Engineer: The target is an S-adenosyl-L-methionine methyltransferase, and the binder is an antibody Fv.

Target sequence: MITRLDLFIDRMVSQRACLDYAIAETAGMSGPVFELGLGNGRTYHHMKHNINGRDIYVFERAVASHPDSTPPEELTILGDVRETLPAAVERFGATASLIHADLGGHNRAKNDAFARLVSPLIEPLLAVGGMMVSSDRMYFDSLREMPLPPDAVEGRCFIYRRDA

Starting Fv: VH: QVQLVESGGGVVQPGRSLRLSCAASGFTVSDYNTHWVRQAPGKGLEWVALIKANGDNKYYADSVKGRFTISRDNSKNTVYLQVNTLRAEDTALYYCARTGYSPGGQYIYALAYWGQGTLVTVSS VL: QSVLTQPPSVSAAPGQMVTISCSGSSSIIEELDISWYQHLPGTAPKLLIYDNSKRPSGIPDRFSGSKSGTSVTLGITGLQTGDEADYYCGTPLLRKNPGVFGGGTKLTVL

Predicted starting complex, target first:
Amino acid sequence: MITRLDLFIDRMVSQRACLDYAIAETAGMSGPVFELGLGNGRTYHHMKHNINGRDIYVFERAVASHPDSTPPEELTILGDVRETLPAAVERFGATASLIHADLGGHNRAKNDAFARLVSPLIEPLLAVGGMMVSSDRMYFDSLREMPLPPDAVEGRCFIYRRDA
Amino acid sequence: QVQLVESGGGVVQPGRSLRLSCAASGFTVSDYNTHWVRQAPGKGLEWVALIKANGDNKYYADSVKGRFTISRDNSKNTVYLQVNTLRAEDTALYYCARTGYSPGGQYIYALAYWGQGTLVTVSS
Amino acid sequence: QSVLTQPPSVSAAPGQMVTISCSGSSSIIEELDISWYQHLPGTAPKLLIYDNSKRPSGIPDRFSGSKSGTSVTLGITGLQTGDEADYYCGTPLLRKNPGVFGGGTKLTVL
């Protein structure tokens, strides 16, 4: 018996488990963290309180998050990620230590199409050794898909790493 | 050559136990999720149990919880299903199955590789 | 009550096309990644489609998958007598569950 609450819990547990794993694996890196999509800001709040010494830049069209999850203006990159990600490549180069994306809505087919579109825009930002965590399957040319941590449910969250 | 070979099935009386084995070759069992799926005579497929790669998290269908135990022995490259307190409705062909990777290196969470099954018959 | 519902049978002539549905509530179907399996009697099940629409290596493109709000659909074109089998939709790994299958659909090629 699978309920809508069960599916929601699966996604939230998986997202937290994958973020915690990636935060730990990248803790020795100094490059910036990118949060692609803010929403209410639950994952931003989690990263803000579990990442030390790295700036977290938020990419969003409009900030409407909970007050505790609102990033400082200087760490907020407003606009369409199809435009702001190429601009970020010019600004930052391949320096990101951790990139998290939760850009999809309810429509899984539209999410997959968008993931295919943005994957090549995200890939150039990641530093060697950096990790990417996504709520949707991504389509990178050179990043390795990682096995998930034990508490994560396969298909609910995905992890990638740049090895070279 | 990925191969899964089930064994340990047989005819047993209700209330008895069996240990089913899934011997793997061509891959390391701890690198992939391993599943047990069964099919009772004249019925559809039923997901029974799962042991996850790394970390040994285990999941069971409600119909078998408390009676079945999945385990893995990495030194023997083998997954086991201990089937206890067997009932007539547990009569089935038991398959073990594994997840996979696409040619492009994406992880396939679905059951990409299957064994041929081992038959358990619970008769009174 | 089954999460995934399939018709018990479908039929079509050789060379024709058939579709097999796998349905549930729209909010649940939207969250699930559906796979399709072909099961010939006396053999192991075979993965045809994963992640709603993707084919593993070795599966011809006359097998296709698609997803809409309340259902996922397996399409088979150019039907062959060897396609006569049971077809199952399923979703792997759910929280506190190893996964679920639909009830299965028997395809008869007439």

Where is the site?

Analyst: It spans the target's N-terminal helix, a long loop near its C-terminus and neighbouring arginines. Binder residues carry VH or VL, numbered sequentially along each chain; all others are the target's. Every structure and binding effect here is computed, not measured. Each design is compared with the incumbent, the best so far.

Engineer: What does VH p.Lys52Val do?

Analyst: Predicted binding is sharply reduced. The CDR-H2 lysine forms a salt bridge with Glu154 and hydrogen bonds to the Pro150 and Ala152 backbone. Valine can do neither, though its own placement is uncertain. The starting design stays.

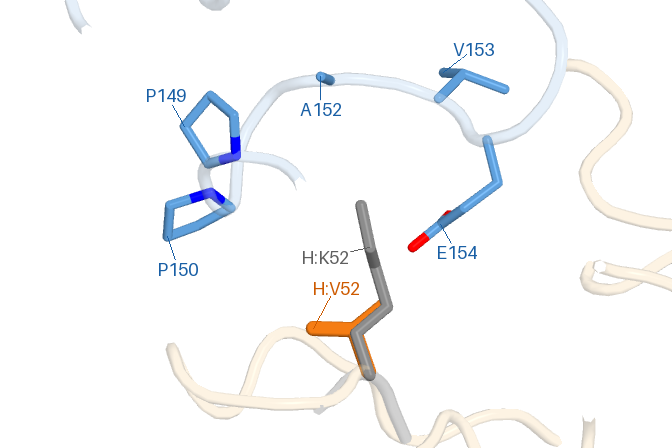
VH p.Lys52Val overlaid on the earlier pose near Pro150, Ala152 and Glu154, with the old side chain gray, the new orange and target residues blue. Only one of the repeated predictions is pictured each time, with dashes for its possible hydrogen bonds; the text goes by what most predictions agree on, which may be fewer bonds.

Engineer: And VL p.Asp33Asn, in CDR-L1?

Analyst: It is expected to hurt, so aspartate stays. Asparagine keeps the shape but lacks the charge that pairs with Arg108. That is the likely cost, although the variant cannot be reliably placed.

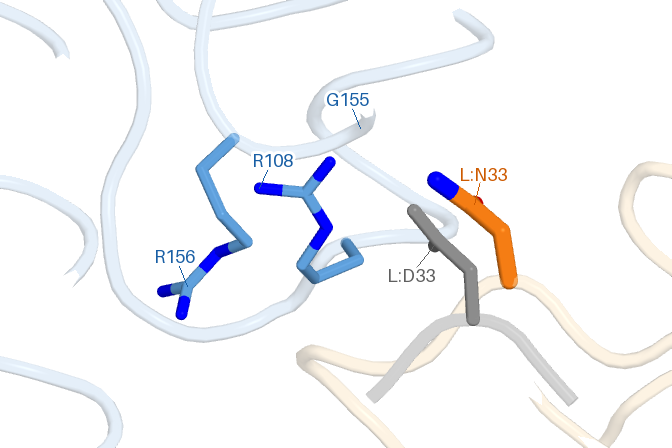
VL p.Asp33Asn with Arg108, Gly155 and Arg156.

Engineer: How does VL p.Leu94Gly fare?

Analyst: Predicted binding is improved, making this the incumbent. The CDR-L3 leucine rests against Ile2; glycine only grazes Ile2, Asp10, Val153 and Arg156. VH Tyr107 gains packing on Glu154, while VH Tyr109 loses Glu145 and Phe158. Less bulk may let the loops settle, but the contacts offer no clear explanation.

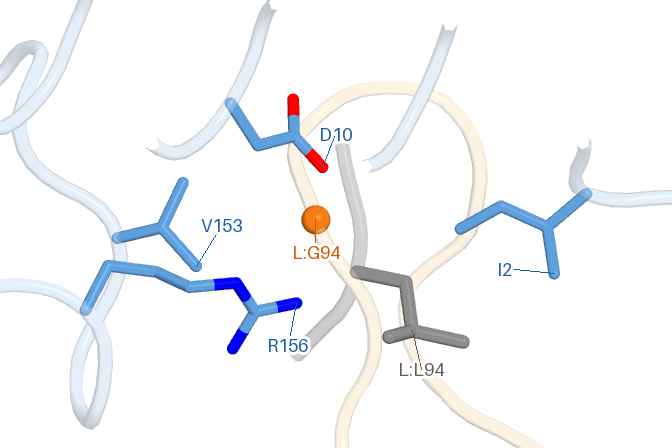
VL p.Leu94Gly with Ile2, Asp10, Val153 and Arg156.

Engineer: What about VL p.Asp51Ser, in CDR-L2?

Analyst: The swap is predicted to impair binding badly and is dropped. Aspartate forms a salt bridge with Arg137, whereas short, neutral serine makes no lasting contact, probably leaving that charge unpaired.

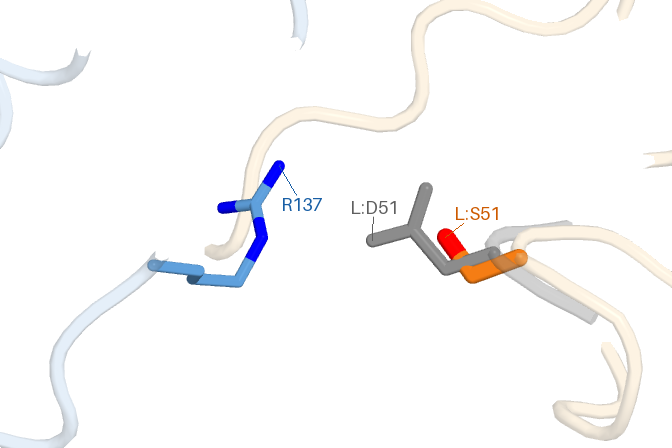
VL p.Asp51Ser with Arg137.

Engineer: What happens with VH p.Lys52His?

Analyst: Predicted binding falls steeply, and lysine stays. The variant's pose is uncertain, but histidine is shorter and mostly neutral. Like valine, it seems a poor substitute for an amine reaching both Glu154 and the Ala152 backbone.

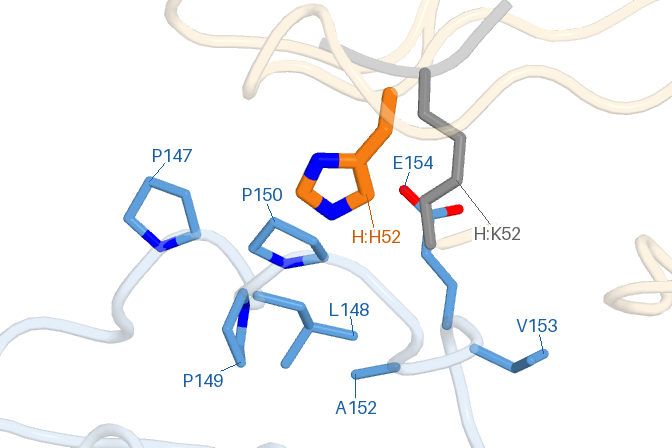
VH p.Lys52His with the loop around Pro150, Ala152 and Glu154.

Engineer: And VH p.Tyr107Phe, in CDR-H3?

Analyst: It is expected to help and is carried forward. The backbone hydrogen bonds to Arg137 and Glu145 persist, while the ring shifts from Glu154 onto Glu145, Met146 and Pro147. Without its hydroxyl, it plausibly suits that less polar surface. VH Tyr109 also regains its hydrogen bond to Glu145.

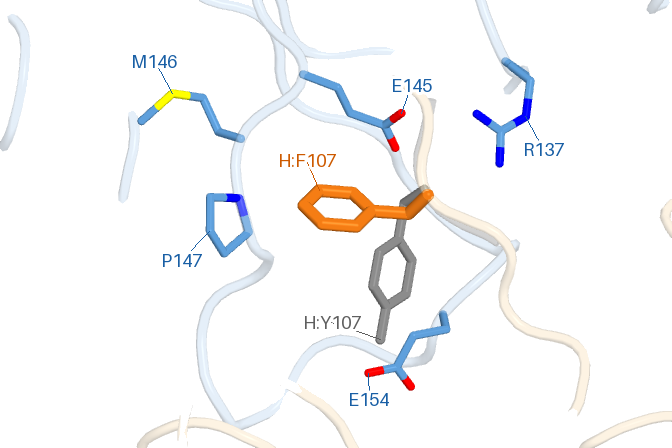
VH p.Tyr107Phe with Arg137, Glu145, Met146, Pro147 and Glu154.

Engineer: What comes of VH p.Thr99Ser + VL p.Asn97Lys?

Analyst: Predicted binding is reduced, so neither is kept. Neither original residue holds a steady target contact; serine adds none, and lysine just brushes Met1. VL Arg95 gains a salt bridge with Asp10, while VH Tyr109 loses Gly155. These contacts don't establish which swap is responsible.

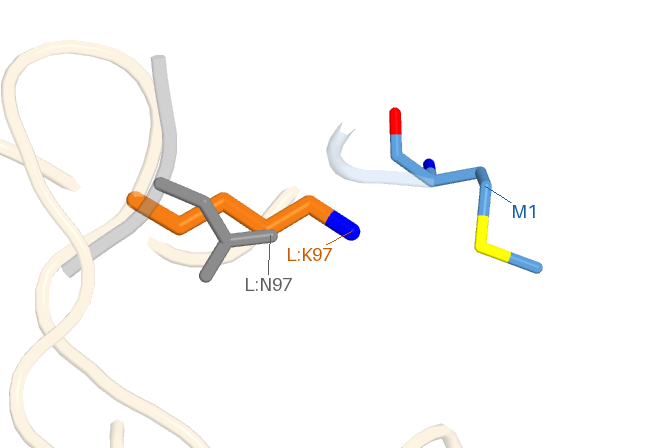
VL p.Asn97Lys with Met1.

Engineer: How about VL p.Leu32Trp?

Analyst: It is expected to hurt greatly, and leucine stays. That CDR-L1 residue packs against Leu7, whereas tryptophan skims Leu7, Arg108, Glu154 and others without seating firmly. The ring is probably too bulky, even though VL Glu31 picks up a salt bridge with Arg156.

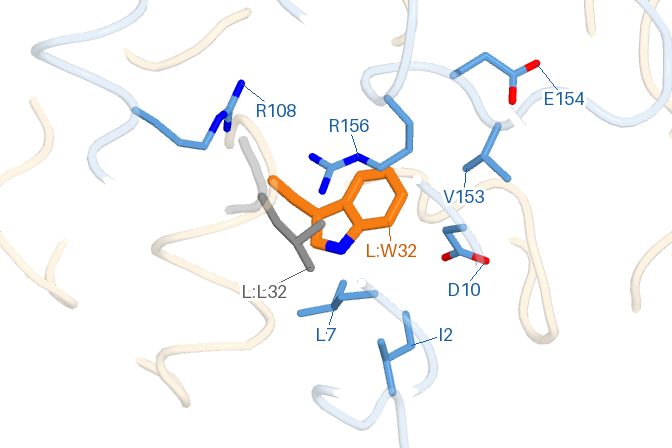
VL p.Leu32Trp with Leu7, Arg108, Glu154 and nearby target residues.

Engineer: And VH p.Asn33Leu + VL p.Gly94Ala?

Analyst: Predicted binding is essentially unchanged, so the incumbent stands. In CDR-H1, leucine replaces a hydrogen bond to Glu154 with packing. Alanine, like glycine, makes only glancing contact, here with Val153. Both may be tolerated, or their effects may cancel.

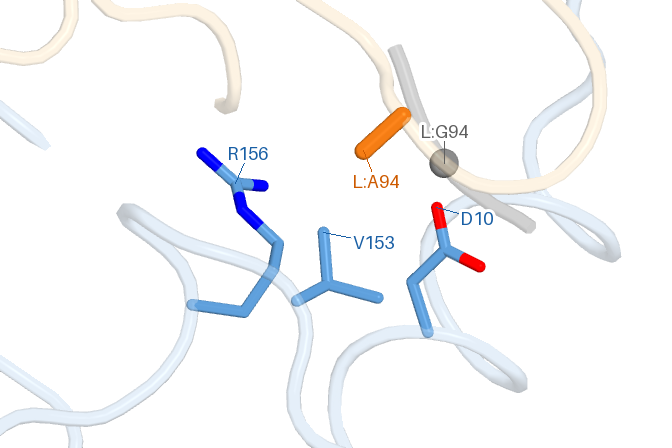
VL p.Gly94Ala with Asp10, Val153 and Arg156.

Engineer: What does VL p.Asp51Gln do?

Analyst: It is predicted to impair binding, and aspartate remains. Glutamine leans on Arg137 but cannot form the salt bridge. That contact may explain why it costs less than serine; both swaps suggest the negative charge matters.

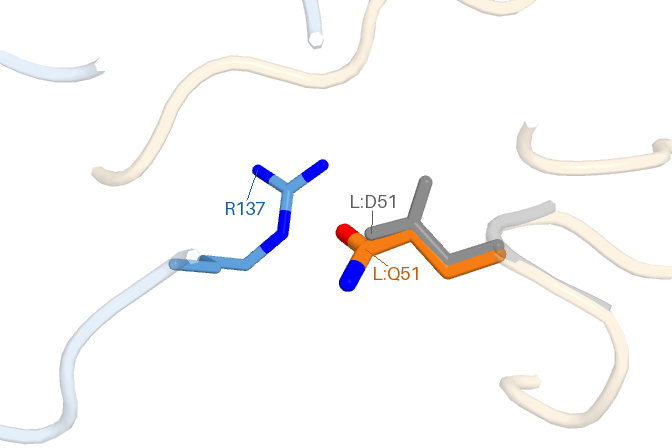
VL p.Asp51Gln with Arg137.

Engineer: What about VH p.Tyr109Leu + VL p.Leu93Ile?

Analyst: Predicted binding is much reduced, and both are discarded. In CDR-H3, leucine keeps tyrosine's packing on Glu154 but loses Gly155 and the hydrogen bond to Glu145. In CDR-L3, isoleucine still meets Ile2, but the backbone hydrogen bond to Arg156 disappears. Either swap could contribute.

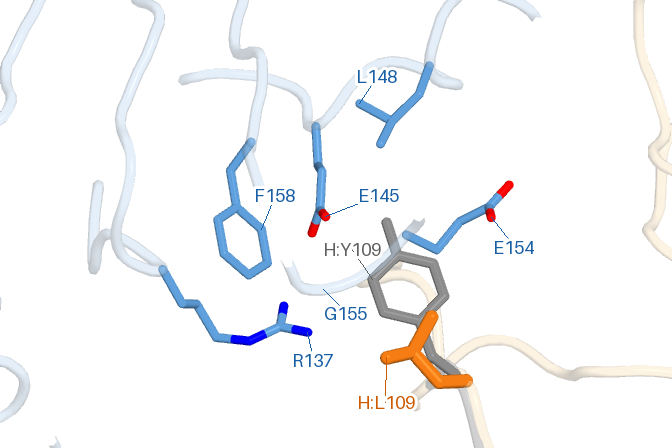
VH p.Tyr109Leu with Glu145, Glu154, Gly155 and nearby target residues.

Engineer: And VL p.Arg95Lys?

Analyst: The prediction shows no real change, so arginine stays. It packs on Val13 and Val153, which lysine touches only lightly. New CDR-L1 hydrogen bonds to His106 and Arg108 may compensate.

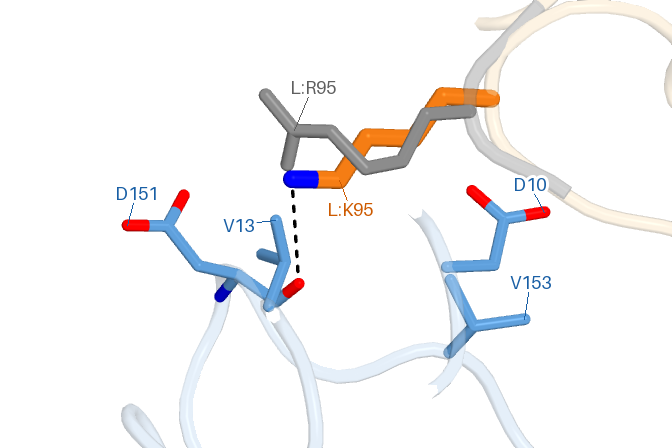
VL p.Arg95Lys with Asp10, Val13, Asp151 and Val153.

Engineer: How does VH p.Tyr101Ile + VL p.Leu93Pro fare?

Analyst: The pair is expected to help and becomes the incumbent. VH position 101 has no steady target contact before or after. Proline trades leucine's packing on Ile2 for Glu154 and retains the backbone bond to Arg156, perhaps stiffening CDR-L3. VL Ile28 now covers Ile2, though VH Tyr109 loses its bond to Glu145. Neither swap can be credited alone.

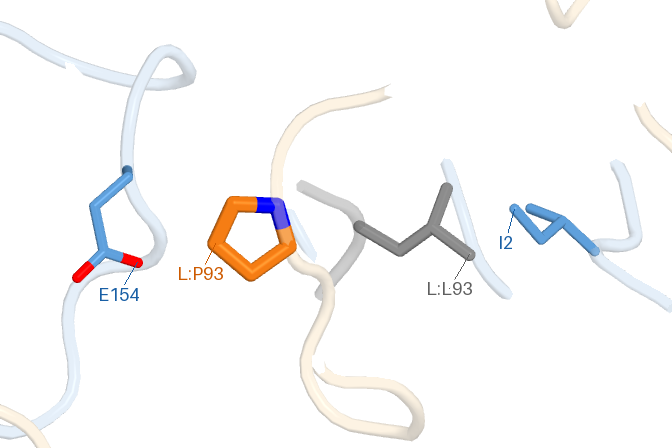
VL p.Leu93Pro with Ile2 and Glu154.

Engineer: What happens with VH p.Asn33Arg?

Analyst: Predicted binding is about the same, and asparagine is retained. Arginine turns the hydrogen bond to Glu154 into a salt bridge, but VH Lys52 loses its own bridge there and VL Pro93 its packing. The new contact apparently just displaces existing ones.

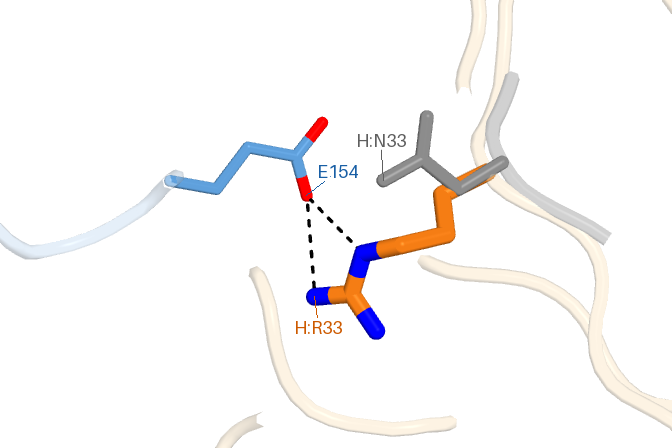
VH p.Asn33Arg with Glu154.

Engineer: And VL p.Ser27Leu, in CDR-L1?

Analyst: It is expected to hurt, so serine stays. Serine grazes Arg4 and Leu7, while leucine packs on both and on Thr3. However, VL Pro93 loses Glu154 and Arg156, and VL Arg95 loses its backbone bond to Asp10. The added bulk may shift CDR-L3 out of place.

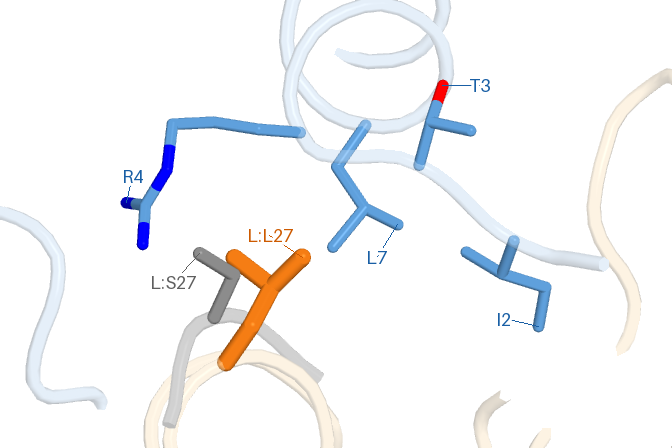
VL p.Ser27Leu with Ile2, Thr3, Arg4 and Leu7.

Engineer: Which design is best overall?

Analyst: The one with VH p.Tyr101Ile + VH p.Tyr107Phe + VL p.Leu93Pro + VL p.Leu94Gly. Predicted binding is greatly improved over the start, and the modelled interface is confident.

Final Fv: VH: QVQLVESGGGVVQPGRSLRLSCAASGFTVSDYNTHWVRQAPGKGLEWVALIKANGDNKYYADSVKGRFTISRDNSKNTVYLQVNTLRAEDTALYYCARTGISPGGQFIYALAYWGQGTLVTVSS VL: QSVLTQPPSVSAAPGQMVTISCSGSSSIIEELDISWYQHLPGTAPKLLIYDNSKRPSGIPDRFSGSKSGTSVTLGITGLQTGDEADYYCGTPPGRKNPGVFGGGTKLTVL

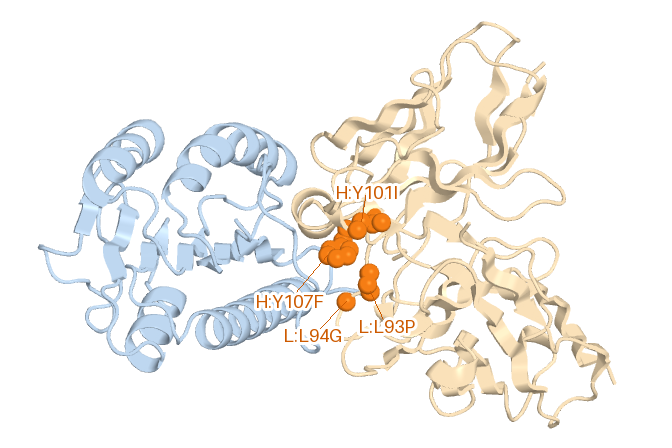
The whole final complex, with the target pale blue, the binder pale orange and side chains differing from the start as orange spheres.

Engineer: What does this target want from a binder?

Analyst: The predictions favor matched charges: VH Lys52 against Glu154 and the adjoining loop backbone, VL Asp33 against Arg108, and VL Asp51 against Arg137. They also favor fitted packing, with VH Phe107 on Glu145, Met146 and Pro147, VL Leu32 on Leu7, and a small residue at VL position 94. VH Tyr109 and VL Pro93 near Glu154 belong to the preferred combination, though neither is tested alone. VH position 33 and VL position 95 appear more tolerant. They argue against neutralizing those three charges or adding bulk at VL positions 27 and 32, and an extra partner for Glu154 brings no predicted gain.